# Designing an antibody Fv against a Vibrio tail fiber assembly protein

The target is a tail fiber assembly protein from Vibrio, possibly a single domain of it: MLVSFKCNNIQYVNIPVEQLDNFELTDLEKNSIIKEAEWRDTKKERDALLFQCDWTQMPDAQLDEAKKIEFLTYRQDLRDIPQTYSNPGDVVWPIKPTI

The starting Fv, with VH and VL each numbered sequentially, is: VH: EVQLVESGGGLVQPGGSLRLSCAASGFTFSYSIMHWVRQAPGKGLEWVAYIYPYNGKTSYADSVKGRFTISADTSKNTAYLQMNSLRAEDTAVYYCARTDPASFDGLDYWGQGTLVTVSS VL: DIQMTQSPSSLSASVGDRVTITCRASQSILTFLAWYQQKPGKAPKLLIYSASSLQSGVPSRFSGSRSGTDFTLTISSLQPEDFATYYCQQFFSVEYTWTFGQGTKVEIK

Here is the predicted structure of the unmutated complex.
């Protein structure tokens, strides 16, 4: 996992997380940097899962109405992840509907 | 039967332009993600671009941004790659490939490729 | 951009050997990784998708696995027809490029 942060008025970009201990940072600051990067990565994973099922939103997708509703619910649950969970480590990913 | 047929390759001078075509059949083109992948002589594969004809979303490799444009004509089941400001390093075999978004299987079908040579 | 680091760049092995090729992603890509085989003068062929799923028509001696951001292609018993170059590719996000590893050339001796 790569992190980006400011330390001693210097902006560091794409630093491997295992190198954070080499910087003058408190444990609280390190935890905040890690949590921010974990949310960024979690939102990327959520967006990749949304992209994977975008085809289900086409007006003439080869799906019955029950499956369309299942995918609408799944996609809404994905979009709500940042509001549903306080910590990215606690995310329980919704199960993708089967076809 | 899924088929992808590339055309439009050839010899072109640096700074020139060329348009590649990928004629698709045997699947629902508008729901598929269409890609261009190139391979320079003796080198590895380089992904170039994709288009999702459903929503017109596109993405490009940094090496071609601003010079190449991917497009699709769903009425003809054809993807295109417009290549402008060509350079010697653009010399490659260009493959058309697809991703079926329902199964999301990477690049499951490939064309045979078309050679583009950029040379003085 | 997501970098795919593939190793080794080349290897030589005998028929019947177990061959392992690895690919590491620079960030999480879930299971959105595919493996391809390419023979000289031919288009690549999909072997493995979703990190571990075998494409239809691919021999069962090919398998894929994932551990975090580390992905492995295994050929359990190398055959003469497996002489080829192998590529990994990530296809994680519409916001990122769909990058290939640099390839692994497998030579049979």
């Amino acid at each position: 996992m790569l992190v980006s942060f400011k330390c001693n008025n210097i902006q560091y970009v794409n630093i491997p997380v295992e190198q954070l201990d080499n910087f003058e940072l408190t444990d609280l600051e390190k935890n905040s940097i890690i949590k921010e990067a974990e949310w960024r990565d979690t939102k990327k994973e959520r967006d990749a899962l949304l992209f994977q099922c975008d085809w289900t939103q086409m007006p003439d997708a080869q799906l019955d109405e029950a499956k369309k509703i299942e995918f609408l619910t799944y996609r809404q649950d994905l979009r709500d992840i940042p509001q549903t969970y306080s910590n990215p480590g606690d995310v329980v990913w919704p199960i993708k509907p089967t076809i | 039967e899924v088929q992808l047929v590339e055309s439009g390759g050839g010899l072109v001078q640096p700074g020139g332009s060329l348009r590649l075509s990928c004629a698709a059949s045997g699947f629902t083109f508008s729901y598929s993600i269409m890609h261009w992948v190139r391979q320079a002589p003796g080198k590895g594969l380089e992904w170039v671009a994709y288009i999702y004809p459903y929503n017109g979303k596109t993405s490009y490799a940094d090496s071609v941004k601003g010079r190449f444009t991917i497009s699709a004509d769903t009425s003809k089941n054809t993807a295109y790659l417009q290549m402008n400001s060509l350079r010697a390093e653009d010399t490659a075999v260009y493959y058309c490939a697809r991703t079926d978004p329902a199964s999301f299987d990477g690049l499951d079908y490939w064309g045979q490729g078309t050679l583009v040579t950029v040379s003085s | 951009d997501i970098q795919m680091t593939q190793s080794p760049s080349s290897l030589s092995a005998s028929v019947g050997d177990r061959v392992t090729i690895t690919c590491r992603a620079s960030q999480s890509i879930l299971t959105f990784l595919a493996w391809y085989q390419q023979k000289p003068g031919k288009a690549p062929k999909l072997l493995i998708y979703s990190a571990s799923s075998l494409q239809s028509g691919v021999p069962s001696r090919f398998s894929g696995s994932r551990s975090g951001t580390d992905f492995t292609l295994t050929i359990s018993s190398l055959q003469p027809e497996d002489f080829a170059t192998y590529y990994c590719q990530q296809f994680f996000s519409v916001e990122y490029t769909w990058t290939f590893g640099q390839g692994t050339k497998v030579e049979i001796k």

Every structure and binding outcome here is a computational prediction, and none has been measured.

## CDR-H3 and CDR-L3

What happens with VH S103T and F104Q, when VH Ser103 has no lasting contact and VH Phe104 rests on the target's Phe51 and Gln52? The variant scores below the starting design, which remains the parent. The model cannot place it reliably. Losing the aromatic ring may be responsible, but the two changes are not separated.

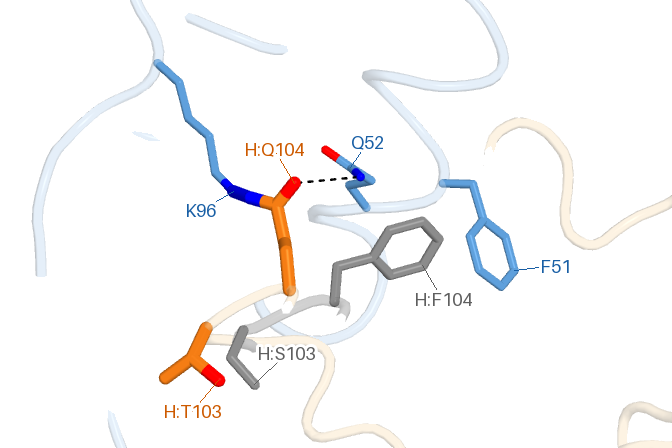
VH F104Q and S103T near the target's Phe51, Gln52 and Lys96, with old side chains gray, new ones orange and target residues blue. Dashes in these pictures mark polar contacts in a single prediction; the text counts only contacts that most of the models share.

VH Pro101 and Ala102 both touch the target's Trp55, while VL Leu30 lies against its Glu45 and Leu49. How do VH P101L, VH A102Y and VL L30G fare together? The calculation favors them, and this variant becomes the parent. The pose shifts: VH Leu101 packs against Trp55 and hydrogen-bonds to it through the backbone, VH Tyr102 reaches Trp55 and Ile99, and VL Gly30 only grazes Glu45. Unlike proline, leucine has a backbone NH to donate. Better coverage of the tryptophan is a plausible reason, though no single change can take the credit.

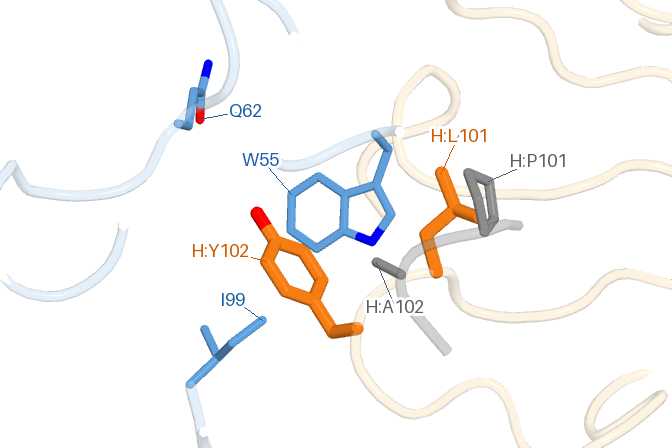
VH A102Y and P101L beside the target's Trp55, Gln62 and Ile99.

In this parent, VH Phe104 touches the target's Gln52, VL Phe92 covers Lys44, Glu45 and Ala48, and VL Ser93 meets Phe51. What comes of VH F104L with VL F92M and S93T? The variant scores far below the parent and has no dependable pose. Two flat rings are lost at once, and their nonaromatic replacements may fit the helical surface poorly.

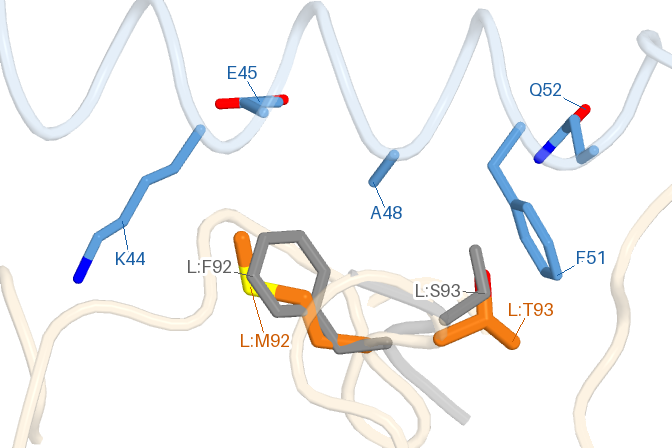
VL F92M and S93T near the target's Lys44, Glu45, Ala48 and Phe51.

How about VL S93K alone, replacing the serine beside the target's Phe51? It is strongly disfavored, and the model finds no convincing arrangement. A long, charged side chain may be hard to accommodate between the phenyl ring and the target's positively charged Lys44.

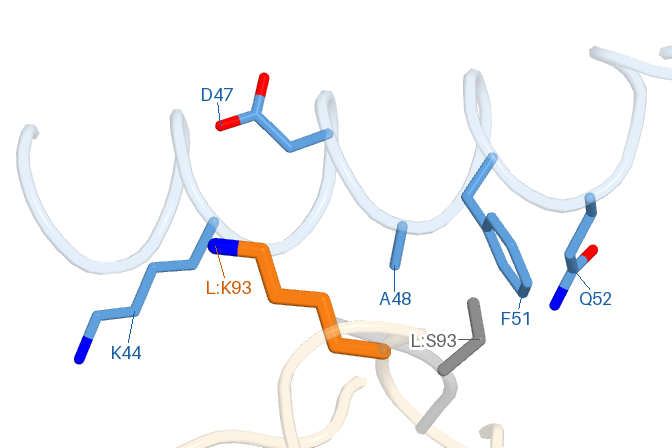
VL S93K among the target's Lys44, Asp47, Ala48 and Phe51.

VH Leu101 holds the target's Trp55 through packing and a backbone hydrogen bond, so what does L101F do? It scores below the parent. Phenylalanine keeps both interactions, but elsewhere VH Tyr54 leaves Trp55, VH Tyr31 loses a hydrogen bond to the target's Gln62 backbone, and the CDR-L3 contacts rearrange. The rigid ring may suit the surrounding loops less well than branched leucine.

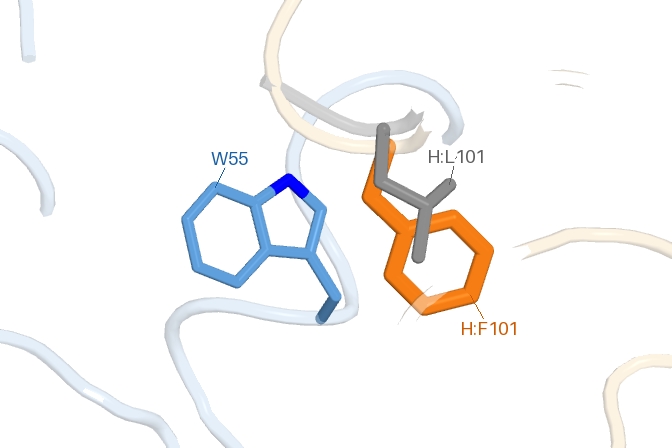
VH L101F against the target's Trp55.

## The helical face and Trp55

VL Ser28 touches the target's Asp41, and VL Phe32 spans Ala48, Leu49 and Gln52. Where do VL S28G and F32H leave the design? The calculation disfavors the pair. VL Gly28 has no steady partner, and VL His32 hydrogen-bonds to Gln52 but gives up the packing. One polar bond probably does not repay the contacts lost at both positions.

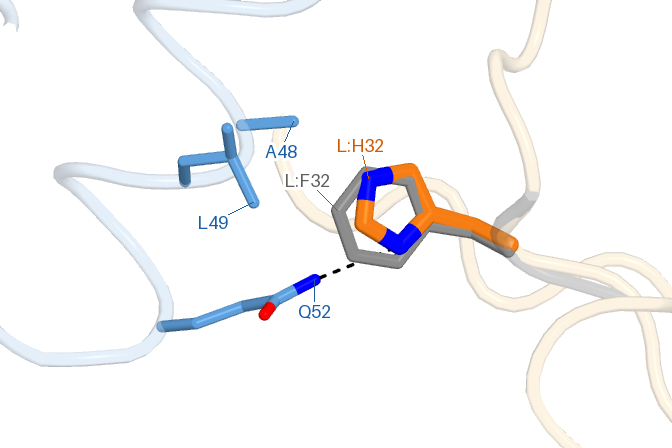
VL F32H beside the target's Ala48, Leu49 and Gln52.

What if VH F104L is made by itself, replacing the ring that lies on the target's Gln52? The variant falls far below the parent, with no trustworthy pose. This change is therefore enough to cause a large predicted loss. Since leucine is also hydrophobic, the ring's size and flat shape seem to matter.

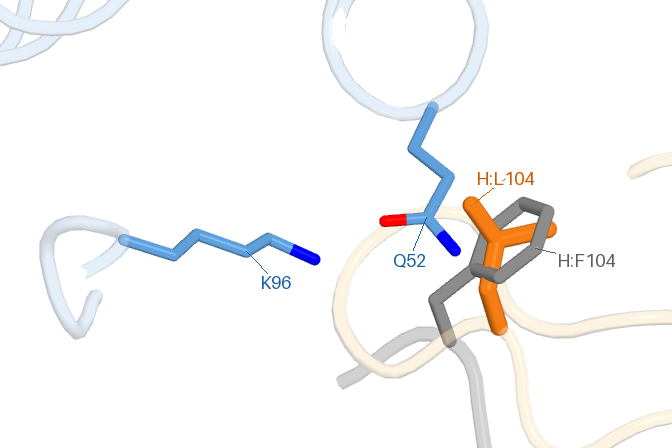
VH F104L near the target's Gln52 and Lys96.

VH Tyr52 touches the target's Phe51, VL Phe92 covers Lys44, Glu45 and Ala48, and VL Val94 meets Asp47 and Ala48. How does the model treat VH Y52I with VL F92K and V94H? It strongly disfavors them and cannot settle on a complex. Lysine in place of a ring beside Lys44 is one suspect, but three simultaneous changes leave the cause open.

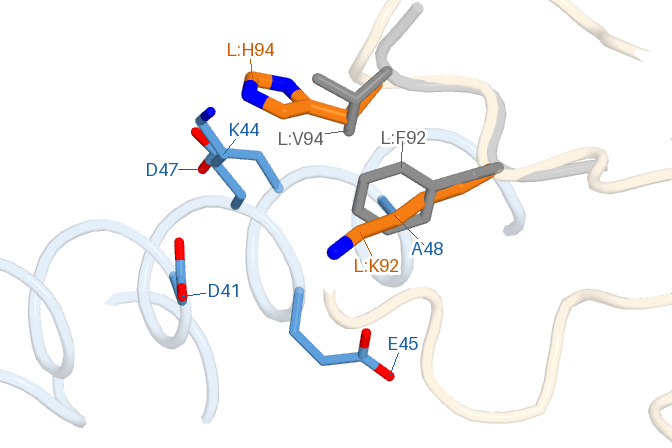
VL F92K and V94H near the target's Lys44, Glu45, Asp47 and Ala48.

What follows from VH F104H and VL F92S, at the rings facing the target's Gln52 and its Lys44, Glu45 and Ala48, respectively? The variant scores far below the parent, and its placement is uncertain. Histidine is smaller and more polar than phenylalanine, and serine offers little surface, so both sites probably lose packing.

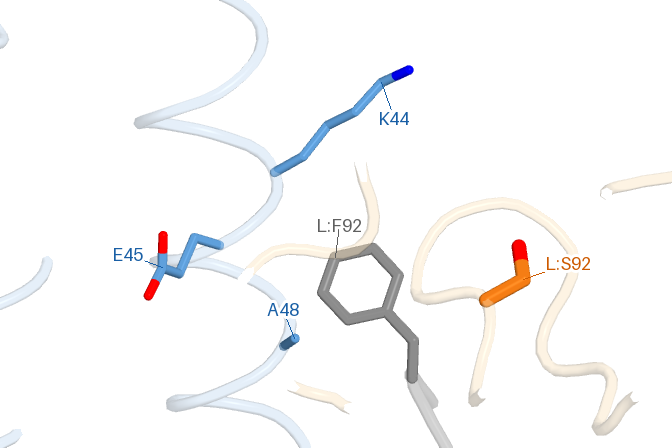
VL F92S facing the target's Lys44, Glu45 and Ala48.

VH Leu101 sits on the target's Trp55, VL Ser28 on Asp41 and VL Ser93 on Phe51. What about VH L101M with VL S28N and S93Y? The combination is heavily disfavored and yields no reliable structure. Tyrosine, like lysine, may be too large at VL position 93, although the other changes could contribute.

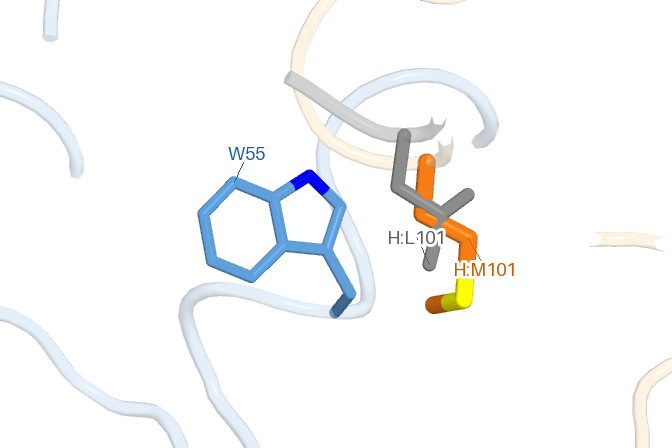
VH L101M beside the target's Trp55.

## CDR-H1, CDR-H2 and the VL side of the interface

How does VH Y52I fare alone, replacing the tyrosine against the target's Phe51? It scores above the parent and is carried forward. Isoleucine keeps the Phe51 contact, while VH Tyr31 trades the target's Gln62 for a hydrogen bond to Asp60 and packing on Ala61. The compact side chain may let the neighboring loop settle differently. The earlier loss involving Y52I thus probably came from its VL companions or from the combination.

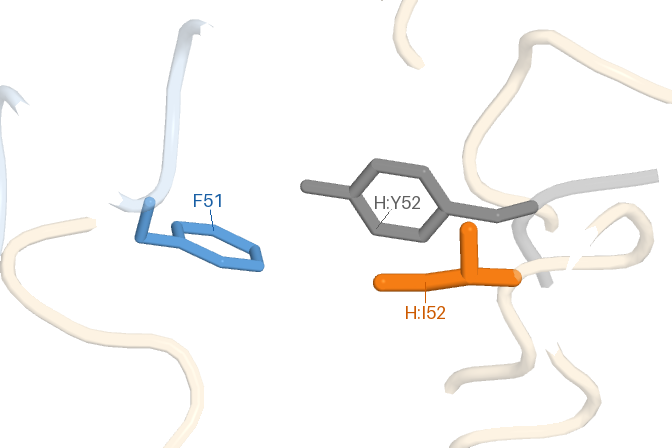
VH Y52I against the target's Phe51.

VH Tyr31 now lies across the target's Trp55, Met58, Asp60 and Ala61, with that bond to Asp60, and VL Phe32 covers Ala48, Leu49 and Gln52. What do VH Y31P and VL F32W bring? The calculation disfavors the variant. VL Trp32 extends its reach to the target's Glu45, but VH Pro31 retains only Trp55. Losing the hold on the target's loop likely outweighs any benefit from the larger ring.

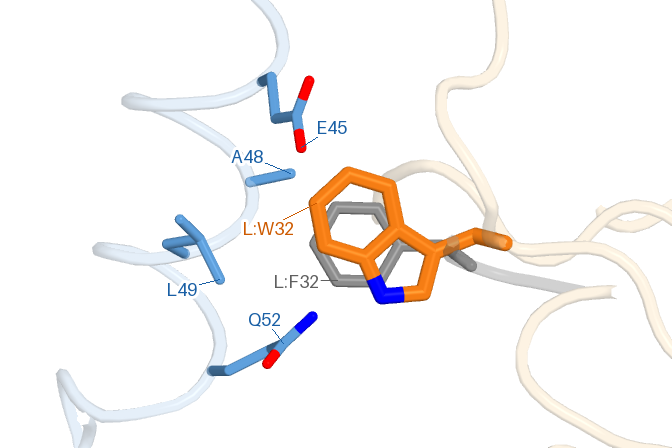
VL F32W beside the target's Glu45, Ala48, Leu49 and Gln52.

With VL Ser28 touching the target's Asp41 and VL Val94 now lacking a steady contact, what is the effect of VL S28R and V94P? The pair is favored and becomes the parent. VL Arg28 still packs against Asp41, and adds a hydrogen bond to Thr42 and a salt bridge to Glu45. VL Pro94 meets the target's Phe51. A long, positive side chain suits this acidic patch, and proline may steady its loop, so either could contribute.

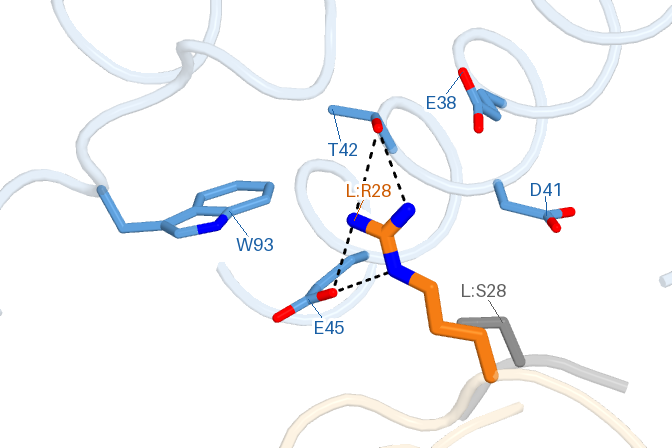
VL S28R near the target's Glu38, Asp41, Thr42 and Glu45.

VH Tyr54 rests on the target's Trp55 and Met58, while VL Arg28 engages Asp41, Thr42 and Glu45. What happens with VH Y54F and VL R28T? The variant scores below the parent. VL Thr28 keeps Asp41 and hydrogen-bonds to Glu45, but the salt bridge and the Thr42 bond are gone. VH Phe54 moves from Trp55 toward Asp60, VH Tyr31 loses its Asp60 bond, and VH Ile52 leaves Phe51. Both the lost charge and the rearranged VH contacts could be costly.

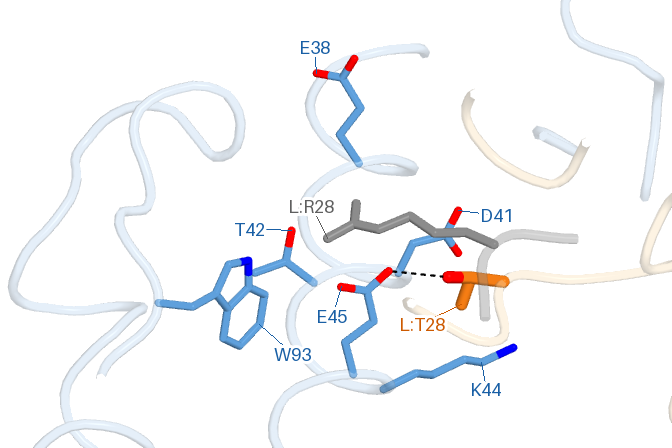
VL R28T near the target's Asp41, Thr42 and Glu45.

And if VH Y54F, at the contact with the target's Trp55 and Met58, is paired with VH F104Q, at the ring now touching Phe51 and Gln52? This too is disfavored. VH Phe54 spreads onto Asp60 and Ala61, and VH Gln104 packs on Gln52 and bonds to its backbone but lets go of Phe51. VH Tyr31 again trades Asp60 for Gln62 as its hydrogen-bond partner, and VH Ile52 again leaves Phe51. The new polar contact apparently does not make up for these losses.

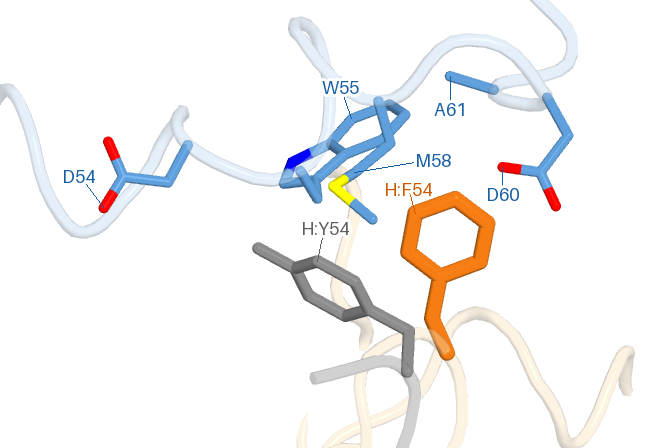
VH Y54F among the target's Trp55, Met58, Asp60 and Ala61.

VH Ile33 only brushes the target's Phe51, whereas VL Phe92 covers Lys44, Glu45 and Ala48. How do VH I33L and VL F92A compare with the parent? They score far below it. VH Leu33 remains marginal, VL Ala92 hardly reaches Lys44 and Ala48, and VL Pro94 moves from Phe51 to Lys44. The missing ring is the likelier cause, since a methyl group cannot cover the same stretch of helix.

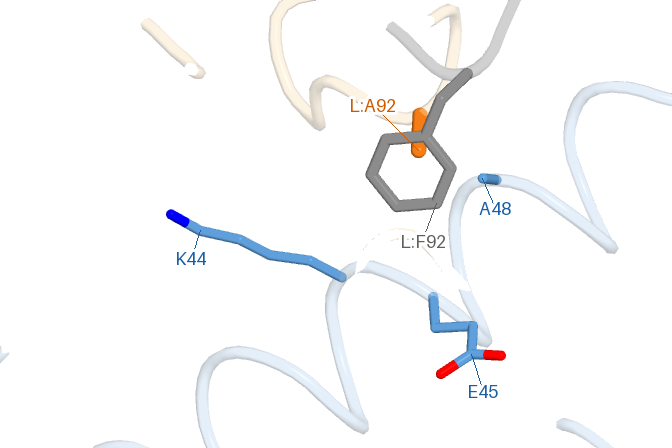
VL F92A facing the target's Lys44, Glu45 and Ala48.

What if VH Y54F and F104Q, replacing the rings on the target's Trp55 and Met58 and on Phe51 and Gln52, are joined by VL E95L, at a glutamate with no steady contact? The calculation strongly disfavors this variant. The two new VH residues make the same contacts as before, and VL Leu95 finds no lasting partner. The larger drop points to E95L, though the contacts do not explain it.

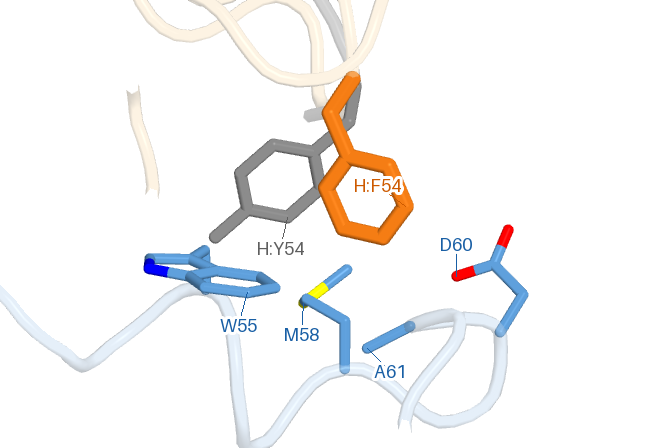
VH Y54F near the target's Trp55, Met58, Asp60 and Ala61, with the old binder laid onto the new pose.

VH Tyr31 spans the target's Trp55, Met58, Asp60 and Ala61 and bonds to Asp60. What does VH Y31F do alongside VH F104Q, at the Phe51 and Gln52 contact, and VL E95L, away from the target? The variant lands far below the parent. VH Phe31, without a hydroxyl, only skims Asp60 and Ala61. VH Gln104 again holds just Gln52, and VL Leu95 stays out of contact. The hydroxyl may anchor the ring, but the two companion changes also appear in the previous large loss.

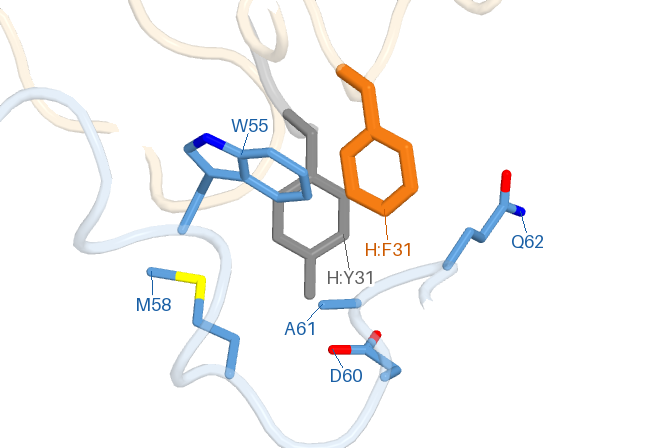
VH Y31F near the target's Trp55, Met58, Asp60 and Ala61.

## The whole interface

The best design carries VH Y52I, P101L and A102Y with VL S28R, L30G and V94P. It scores far above the start, and its modelled interface is moderately confident.

Its sequence is: VH: EVQLVESGGGLVQPGGSLRLSCAASGFTFSYSIMHWVRQAPGKGLEWVAYIIPYNGKTSYADSVKGRFTISADTSKNTAYLQMNSLRAEDTAVYYCARTDLYSFDGLDYWGQGTLVTVSS VL: DIQMTQSPSSLSASVGDRVTITCRASQRIGTFLAWYQQKPGKAPKLLIYSASSLQSGVPSRFSGSRSGTDFTLTISSLQPEDFATYYCQQFFSPEYTWTFGQGTKVEIK

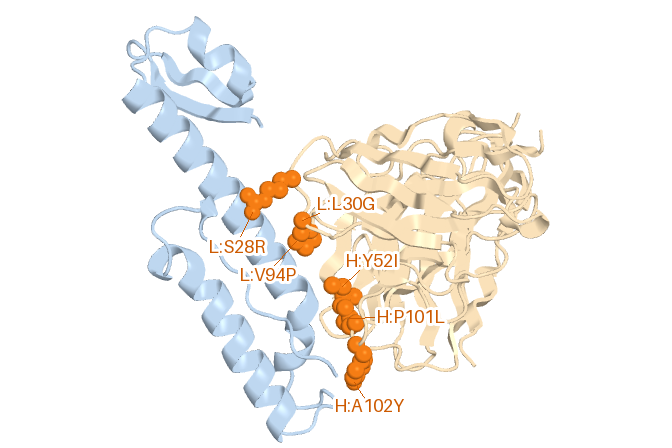
The final complex, with the target pale blue, the binder pale orange and side chains that differ from the start as orange spheres.

The predictions favor phenylalanines along the target's helical face: VH Phe104 on Phe51 and Gln52, VL Phe92 on Lys44, Glu45 and Ala48, and VL Phe32 on Ala48, Leu49 and Gln52. The target's Phe51 also takes compact nonpolar partners, VH Ile52 and VL Pro94. Its Trp55 is covered by VH Leu101, with a backbone hydrogen bond, and by VH Tyr54 and Tyr102, the latter also bonding to the Gln62 backbone. At the edges, the model prefers VH Tyr31 to pack on the target's loop and bond to Asp60, and the long, positive VL Arg28 to pair with Glu45.

The same predictions argue against nonaromatic or polar replacements for VH Phe104 and VL Phe92, long or bulky residues at VL position 93, phenylalanine at VH position 101, and probably leucine at VL position 95. Many of these changes were tested only in combination, but no variant that trades a phenylalanine's packing for a hydrogen bond is favored.